# Nanobody variants at a loop and strand surface of human MPRIP

A glutamate in a loop of human myosin phosphatase Rho-interacting protein (MPRIP) marked this site: all three complementarity-determining regions (CDRs) of the starting nanobody touched it.

Target sequence: KPIYGGWLLLAPDGTDFDNPVHRSRKWQRRFFILYEHGLLRYALDEMPTTLPQGTINMNQCTDVVDGEGRTGQKFSLCILTPEKEHFIRAETKEIVSGWLEMLMVYPR

Starting nanobody: EVQLVESGGGLVQPGGSLRLSCAASGFRFSHYTMAWYRQAPGKGRELVARIYTVGSTYYADSVKGRFTISRDNAKNTLYLQMNSLRPEDTAVYYCAAKLYRGIIDYTEDAYDYWGQGTLVTVSS

All structures and effects on binding came from computer modelling, and none was measured. Residues were numbered sequentially along each chain, without an antibody scheme. Every edit was made to the template, meaning the best nanobody so far.

## 1. Position 52

The first variant carried isoleucine in place of Tyr52, a CDR2 residue that lay against target Glu46 and Met47. The predicted effect was strongly negative. No reliable binding pose emerged, suggesting that a branched side chain could not replace the broad ring on this loop.

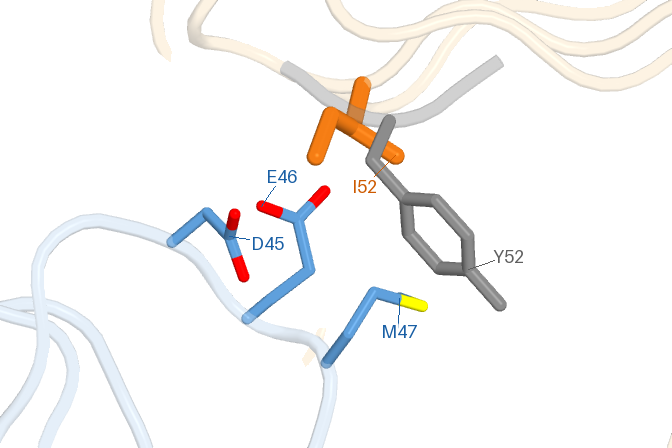
Isoleucine (orange) in place of Tyr52 (gray), with target Asp45, Glu46 and Met47 (blue). Dashes in these pictures mark polar contacts in a single prediction; the text counts only contacts that most of the models share.

## 2. Positions 53 and 106

Glutamate in place of Thr53 accompanied valine in place of Tyr106. In CDR2, Thr53 had touched target Trp7 and hydrogen-bonded to Glu46; in CDR3, Tyr106 had contacted target Pro2, Ile33 and Pro48 and bonded to the Glu46 backbone. The pair was predicted to be severely damaging, leaving the nanobody's placement uncertain. Repulsion from Glu46, loss of the ring, or both could have been responsible.

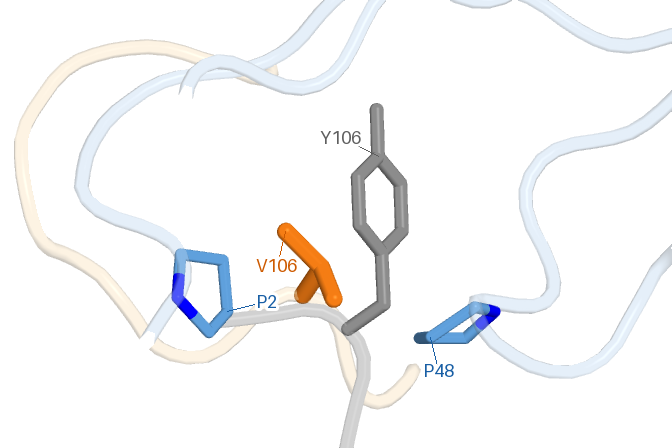
Valine in place of Tyr106 near target Pro2 and Pro48, with the template superimposed on the new pose.

## 3. Position 53

Alanine in place of Thr53 changed that same partner of target Trp7 and Glu46 by itself. It had a large negative predicted effect. No dependable complex resulted, plausibly because alanine lacked a hydroxyl to offer the glutamate.

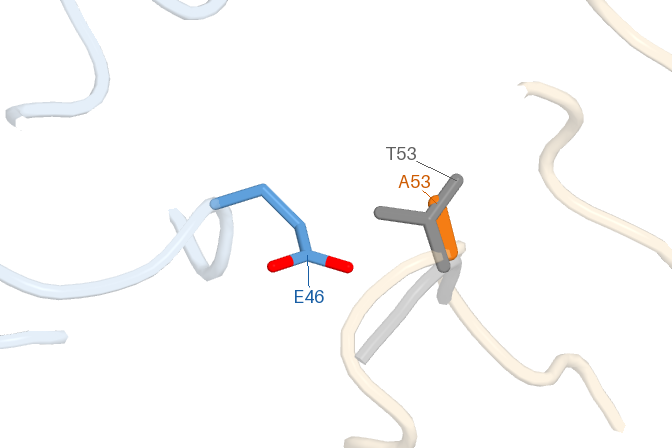
Alanine in place of Thr53 near target Glu46, with the template superimposed on the new pose.

## 4. Positions 53 and 103

Serine in place of Thr53, beside target Trp7 and Glu46, was combined with methionine in place of Ile103, which had rested on target Tyr4 from CDR3. Together they were predicted to be advantageous, and both entered the template.

Ser53 kept the hydrogen bonds to Glu46 but gave up Trp7, which binder His31 now touched and bonded through a backbone group. Met103 reached target Met102, in a helix, as well as Tyr4. A retained hydroxyl and a longer nonpolar chain probably suited the site, although neither edit could be credited alone.

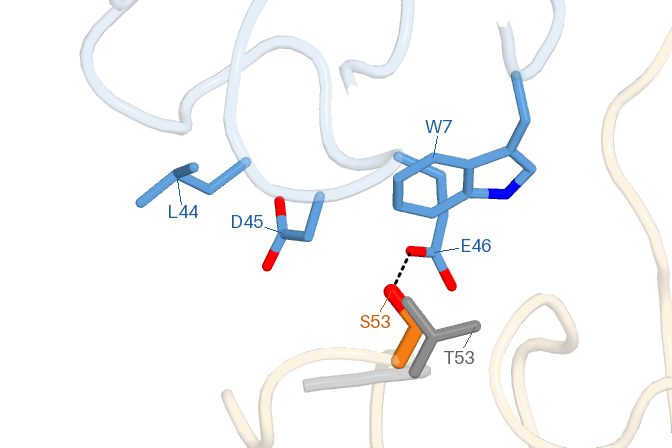
Serine in place of Thr53, with target Trp7, Leu44, Asp45 and Glu46.

## 5. Positions 100 and 103

This variant had histidine in place of Tyr100, which had contacted target Phe31 and Glu46 from CDR3, and isoleucine in place of Met103, which had spanned target Tyr4 and Met102. The predicted effect was sharply negative, with no trustworthy pose. Because the starting interface had accommodated Ile103, suspicion fell on the smaller, more polar histidine, though it was not tested separately.

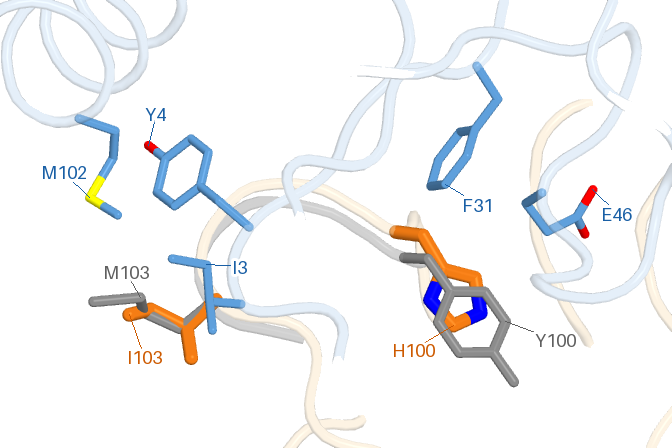
Histidine in place of Tyr100 and isoleucine in place of Met103, with target Tyr4, Phe31, Glu46 and Met102.

## 6. Positions 103 and 104

Isoleucine in place of Met103, the partner of target Tyr4 and Met102, came with phenylalanine in place of Ile104, which had nestled against target Pro2, Tyr4 and Gly5. These edits were predicted to be highly damaging. The complex could not be modelled with confidence; the ring may have crowded the target strand, and losing methionine may have added to the cost.

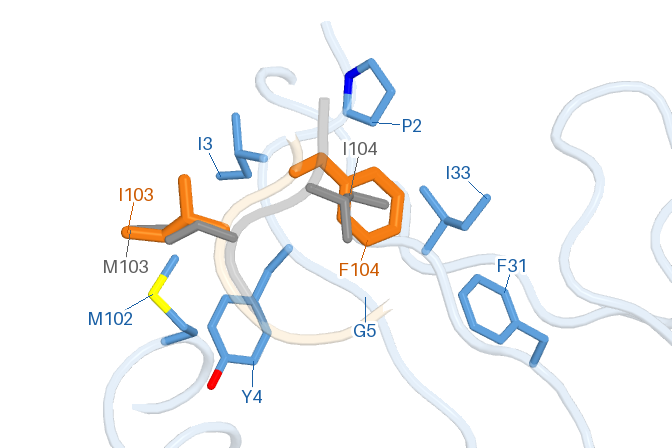
Isoleucine in place of Met103 and phenylalanine in place of Ile104, with target Pro2, Tyr4, Gly5 and Met102.

## 7. Position 32

Asparagine in place of Tyr32 altered a CDR1 residue that only grazed target Glu46. The edit was predicted to be very damaging, and no convincing pose remained. So slight a contact did not explain this; the tyrosine perhaps supported the nanobody's own loops.

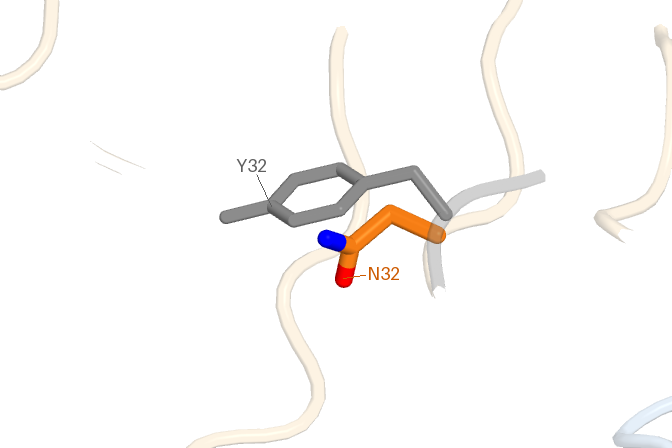
Asparagine in place of Tyr32, with no target residue near enough to be shown.

## 8. Position 31

Next came aspartate in place of His31, a CDR1 residue that touched and hydrogen-bonded to target Trp7 and Arg29. The predicted effect was positive, and the edit was carried forward. Asp31 preserved the packing and backbone bond with Trp7 and formed a salt bridge with Arg29. That attraction apparently outweighed the nearby negative charge of target Glu91.

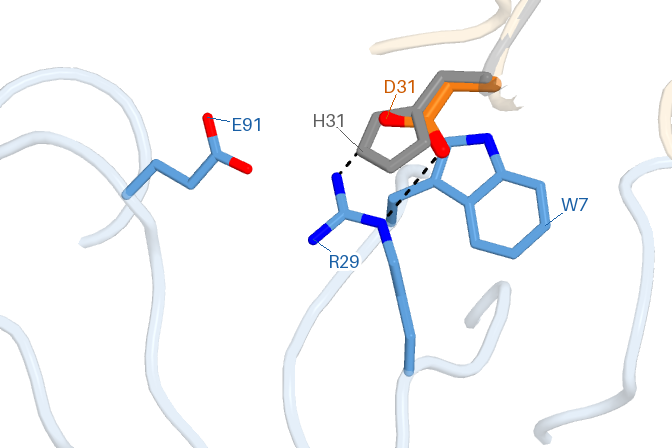
Aspartate in place of His31, with target Trp7, Arg29 and Glu91.

## 9. Position 52

Aspartate in place of Tyr52 exchanged the ring lying on target Glu46 and Met47 for a short acid. A strongly negative effect was predicted, without a credible pose. As with isoleucine, lost aromatic packing was the likely cause, here possibly compounded by repulsion from Glu46.

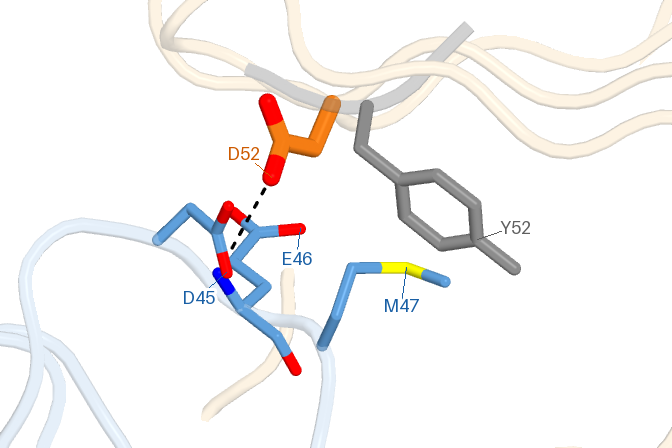
Aspartate in place of Tyr52, with target Asp45, Glu46 and Met47.

## 10. Position 32

Arginine in place of Tyr32 revisited the residue that brushed target Glu46. It was predicted to be severely damaging, and the binding geometry was unresolved. Contacts again offered no explanation, but the failure of both short and long polar replacements fitted a structural role for the ring.

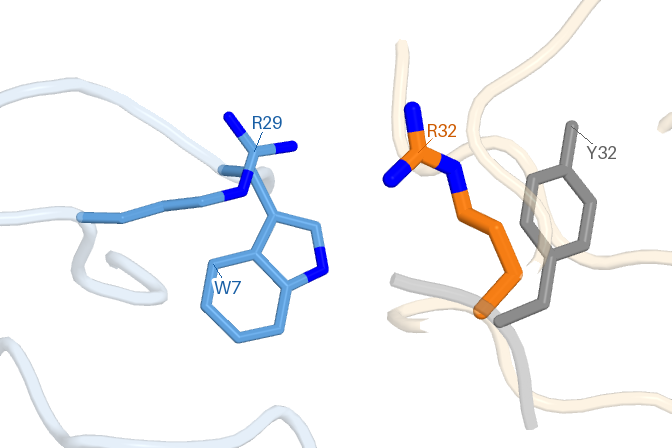
Arginine in place of Tyr32, with target Trp7 and Arg29.

## 11. Position 54

This variant had glycine in place of Val54, which had leaned on target Asp45 from CDR2. The edit was predicted to be advantageous and joined the template. A backbone hydrogen bond to Asp45 replaced the packing, perhaps because glycine let the main chain adjust to the target loop.

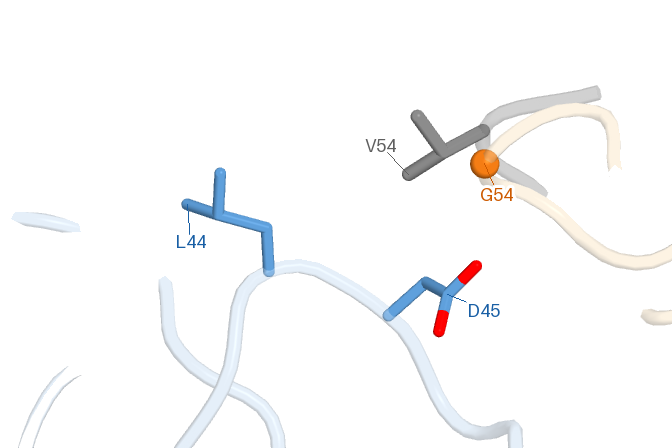
Glycine in place of Val54, with target Leu44 and Asp45.

## 12. Position 28

Glutamine in place of Arg28 neutralized a CDR1 residue that formed a salt bridge with target Glu91 while lying against the like-charged target Arg29. The predicted effect was about neutral, and the template kept arginine. Gln28 scarcely reached either residue, so lost attraction and relieved repulsion may have cancelled. Elsewhere, binder Ile104 gained contact with target Ile33, while binder Met103 lost target Met102.

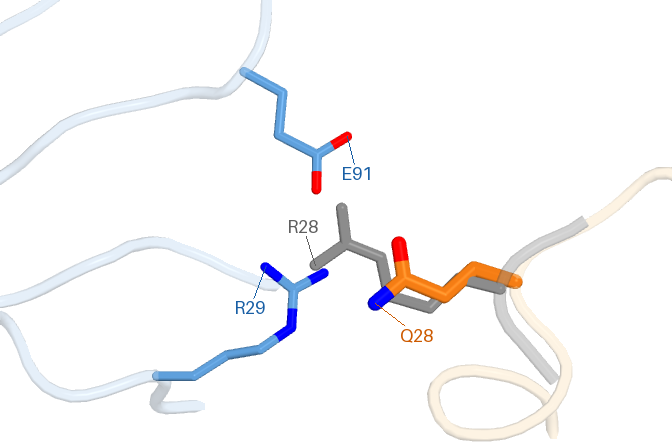
Glutamine in place of Arg28, with target Arg29 and Glu91.

## 13. Position 54

Lysine in place of Gly54 added a side chain at the backbone bond to target Asp45. It was predicted to be tolerated, with no clear gain, so glycine stayed. Lys54 lay against target Leu44 and Asp45, and binder Ile104 picked up target Ile33. This packing may have offset the loss of two backbone bonds, the one to Asp45 and one between binder Thr33 and target Glu46.

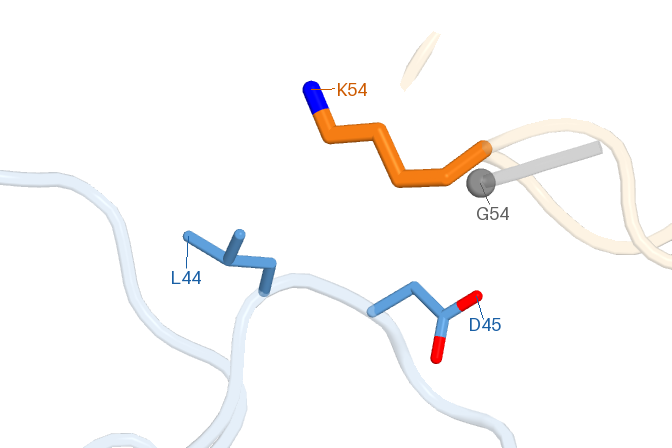
Lysine in place of Gly54, with target Leu44 and Asp45.

## 14. Position 104

Phenylalanine in place of Ile104, the partner of target Pro2, Tyr4 and Gly5, was now made alone. The predicted effect was large and negative. Phe104 retained Tyr4 and Gly5 but traded Pro2 for target Phe31, and binder Thr33 lost its backbone bond with target Glu46. The bulkier ring probably disturbed the fit, which could also account for variant 6.

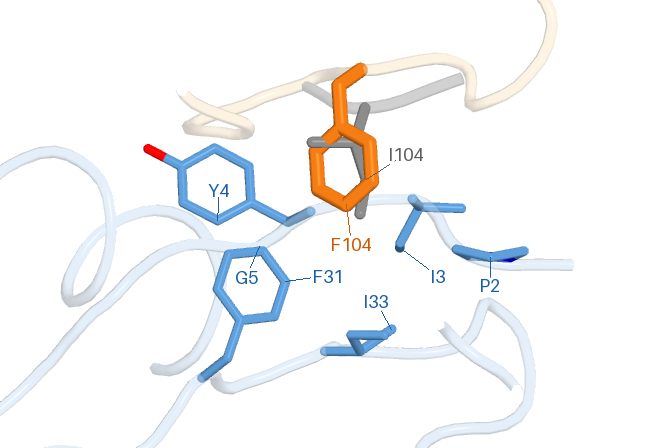
Phenylalanine in place of Ile104, with target Pro2, Tyr4, Gly5 and Phe31.

## The best design and the preferences of the site

Variant 11 was the best overall, with predicted binding far better than that of the start. It carried Asp31, Ser53, Gly54 and Met103.

Final sequence: EVQLVESGGGLVQPGGSLRLSCAASGFRFSDYTMAWYRQAPGKGRELVARIYSGGSTYYADSVKGRFTISRDNAKNTLYLQMNSLRPEDTAVYYCAAKLYRGMIDYTEDAYDYWGQGTLVTVSS

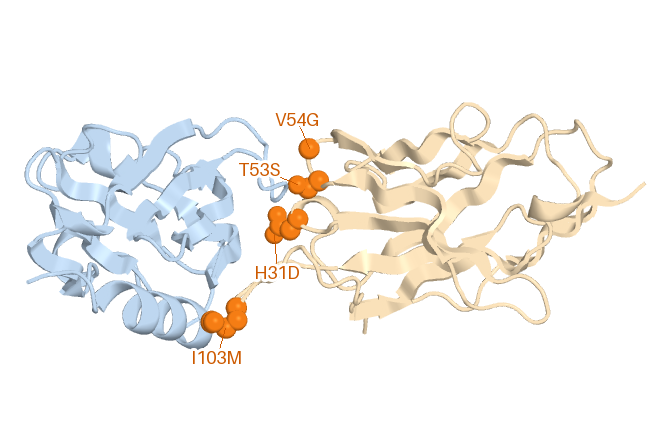
The final complex, with MPRIP pale blue, the nanobody pale orange and side chains differing from the start as orange spheres.

The predictions favored surrounding target Glu46 with small hydroxyl side chains at binder positions 33 and 53 and tyrosines at 52, 100 and 106, although the last two were edited only alongside other positions and 33 never was. In CDR3, they favored a backbone bond from Gly102 to target Gly5, followed by nonpolar Met103 and Ile104. Aspartate at binder position 31 suited target Arg29. Position 54 accepted glycine or lysine, and position 28 arginine or glutamine.

On the binder, the predictions argued against removing the rings at 32 or 52, dropping the hydroxyl at 53, or enlarging Ile104 to phenylalanine.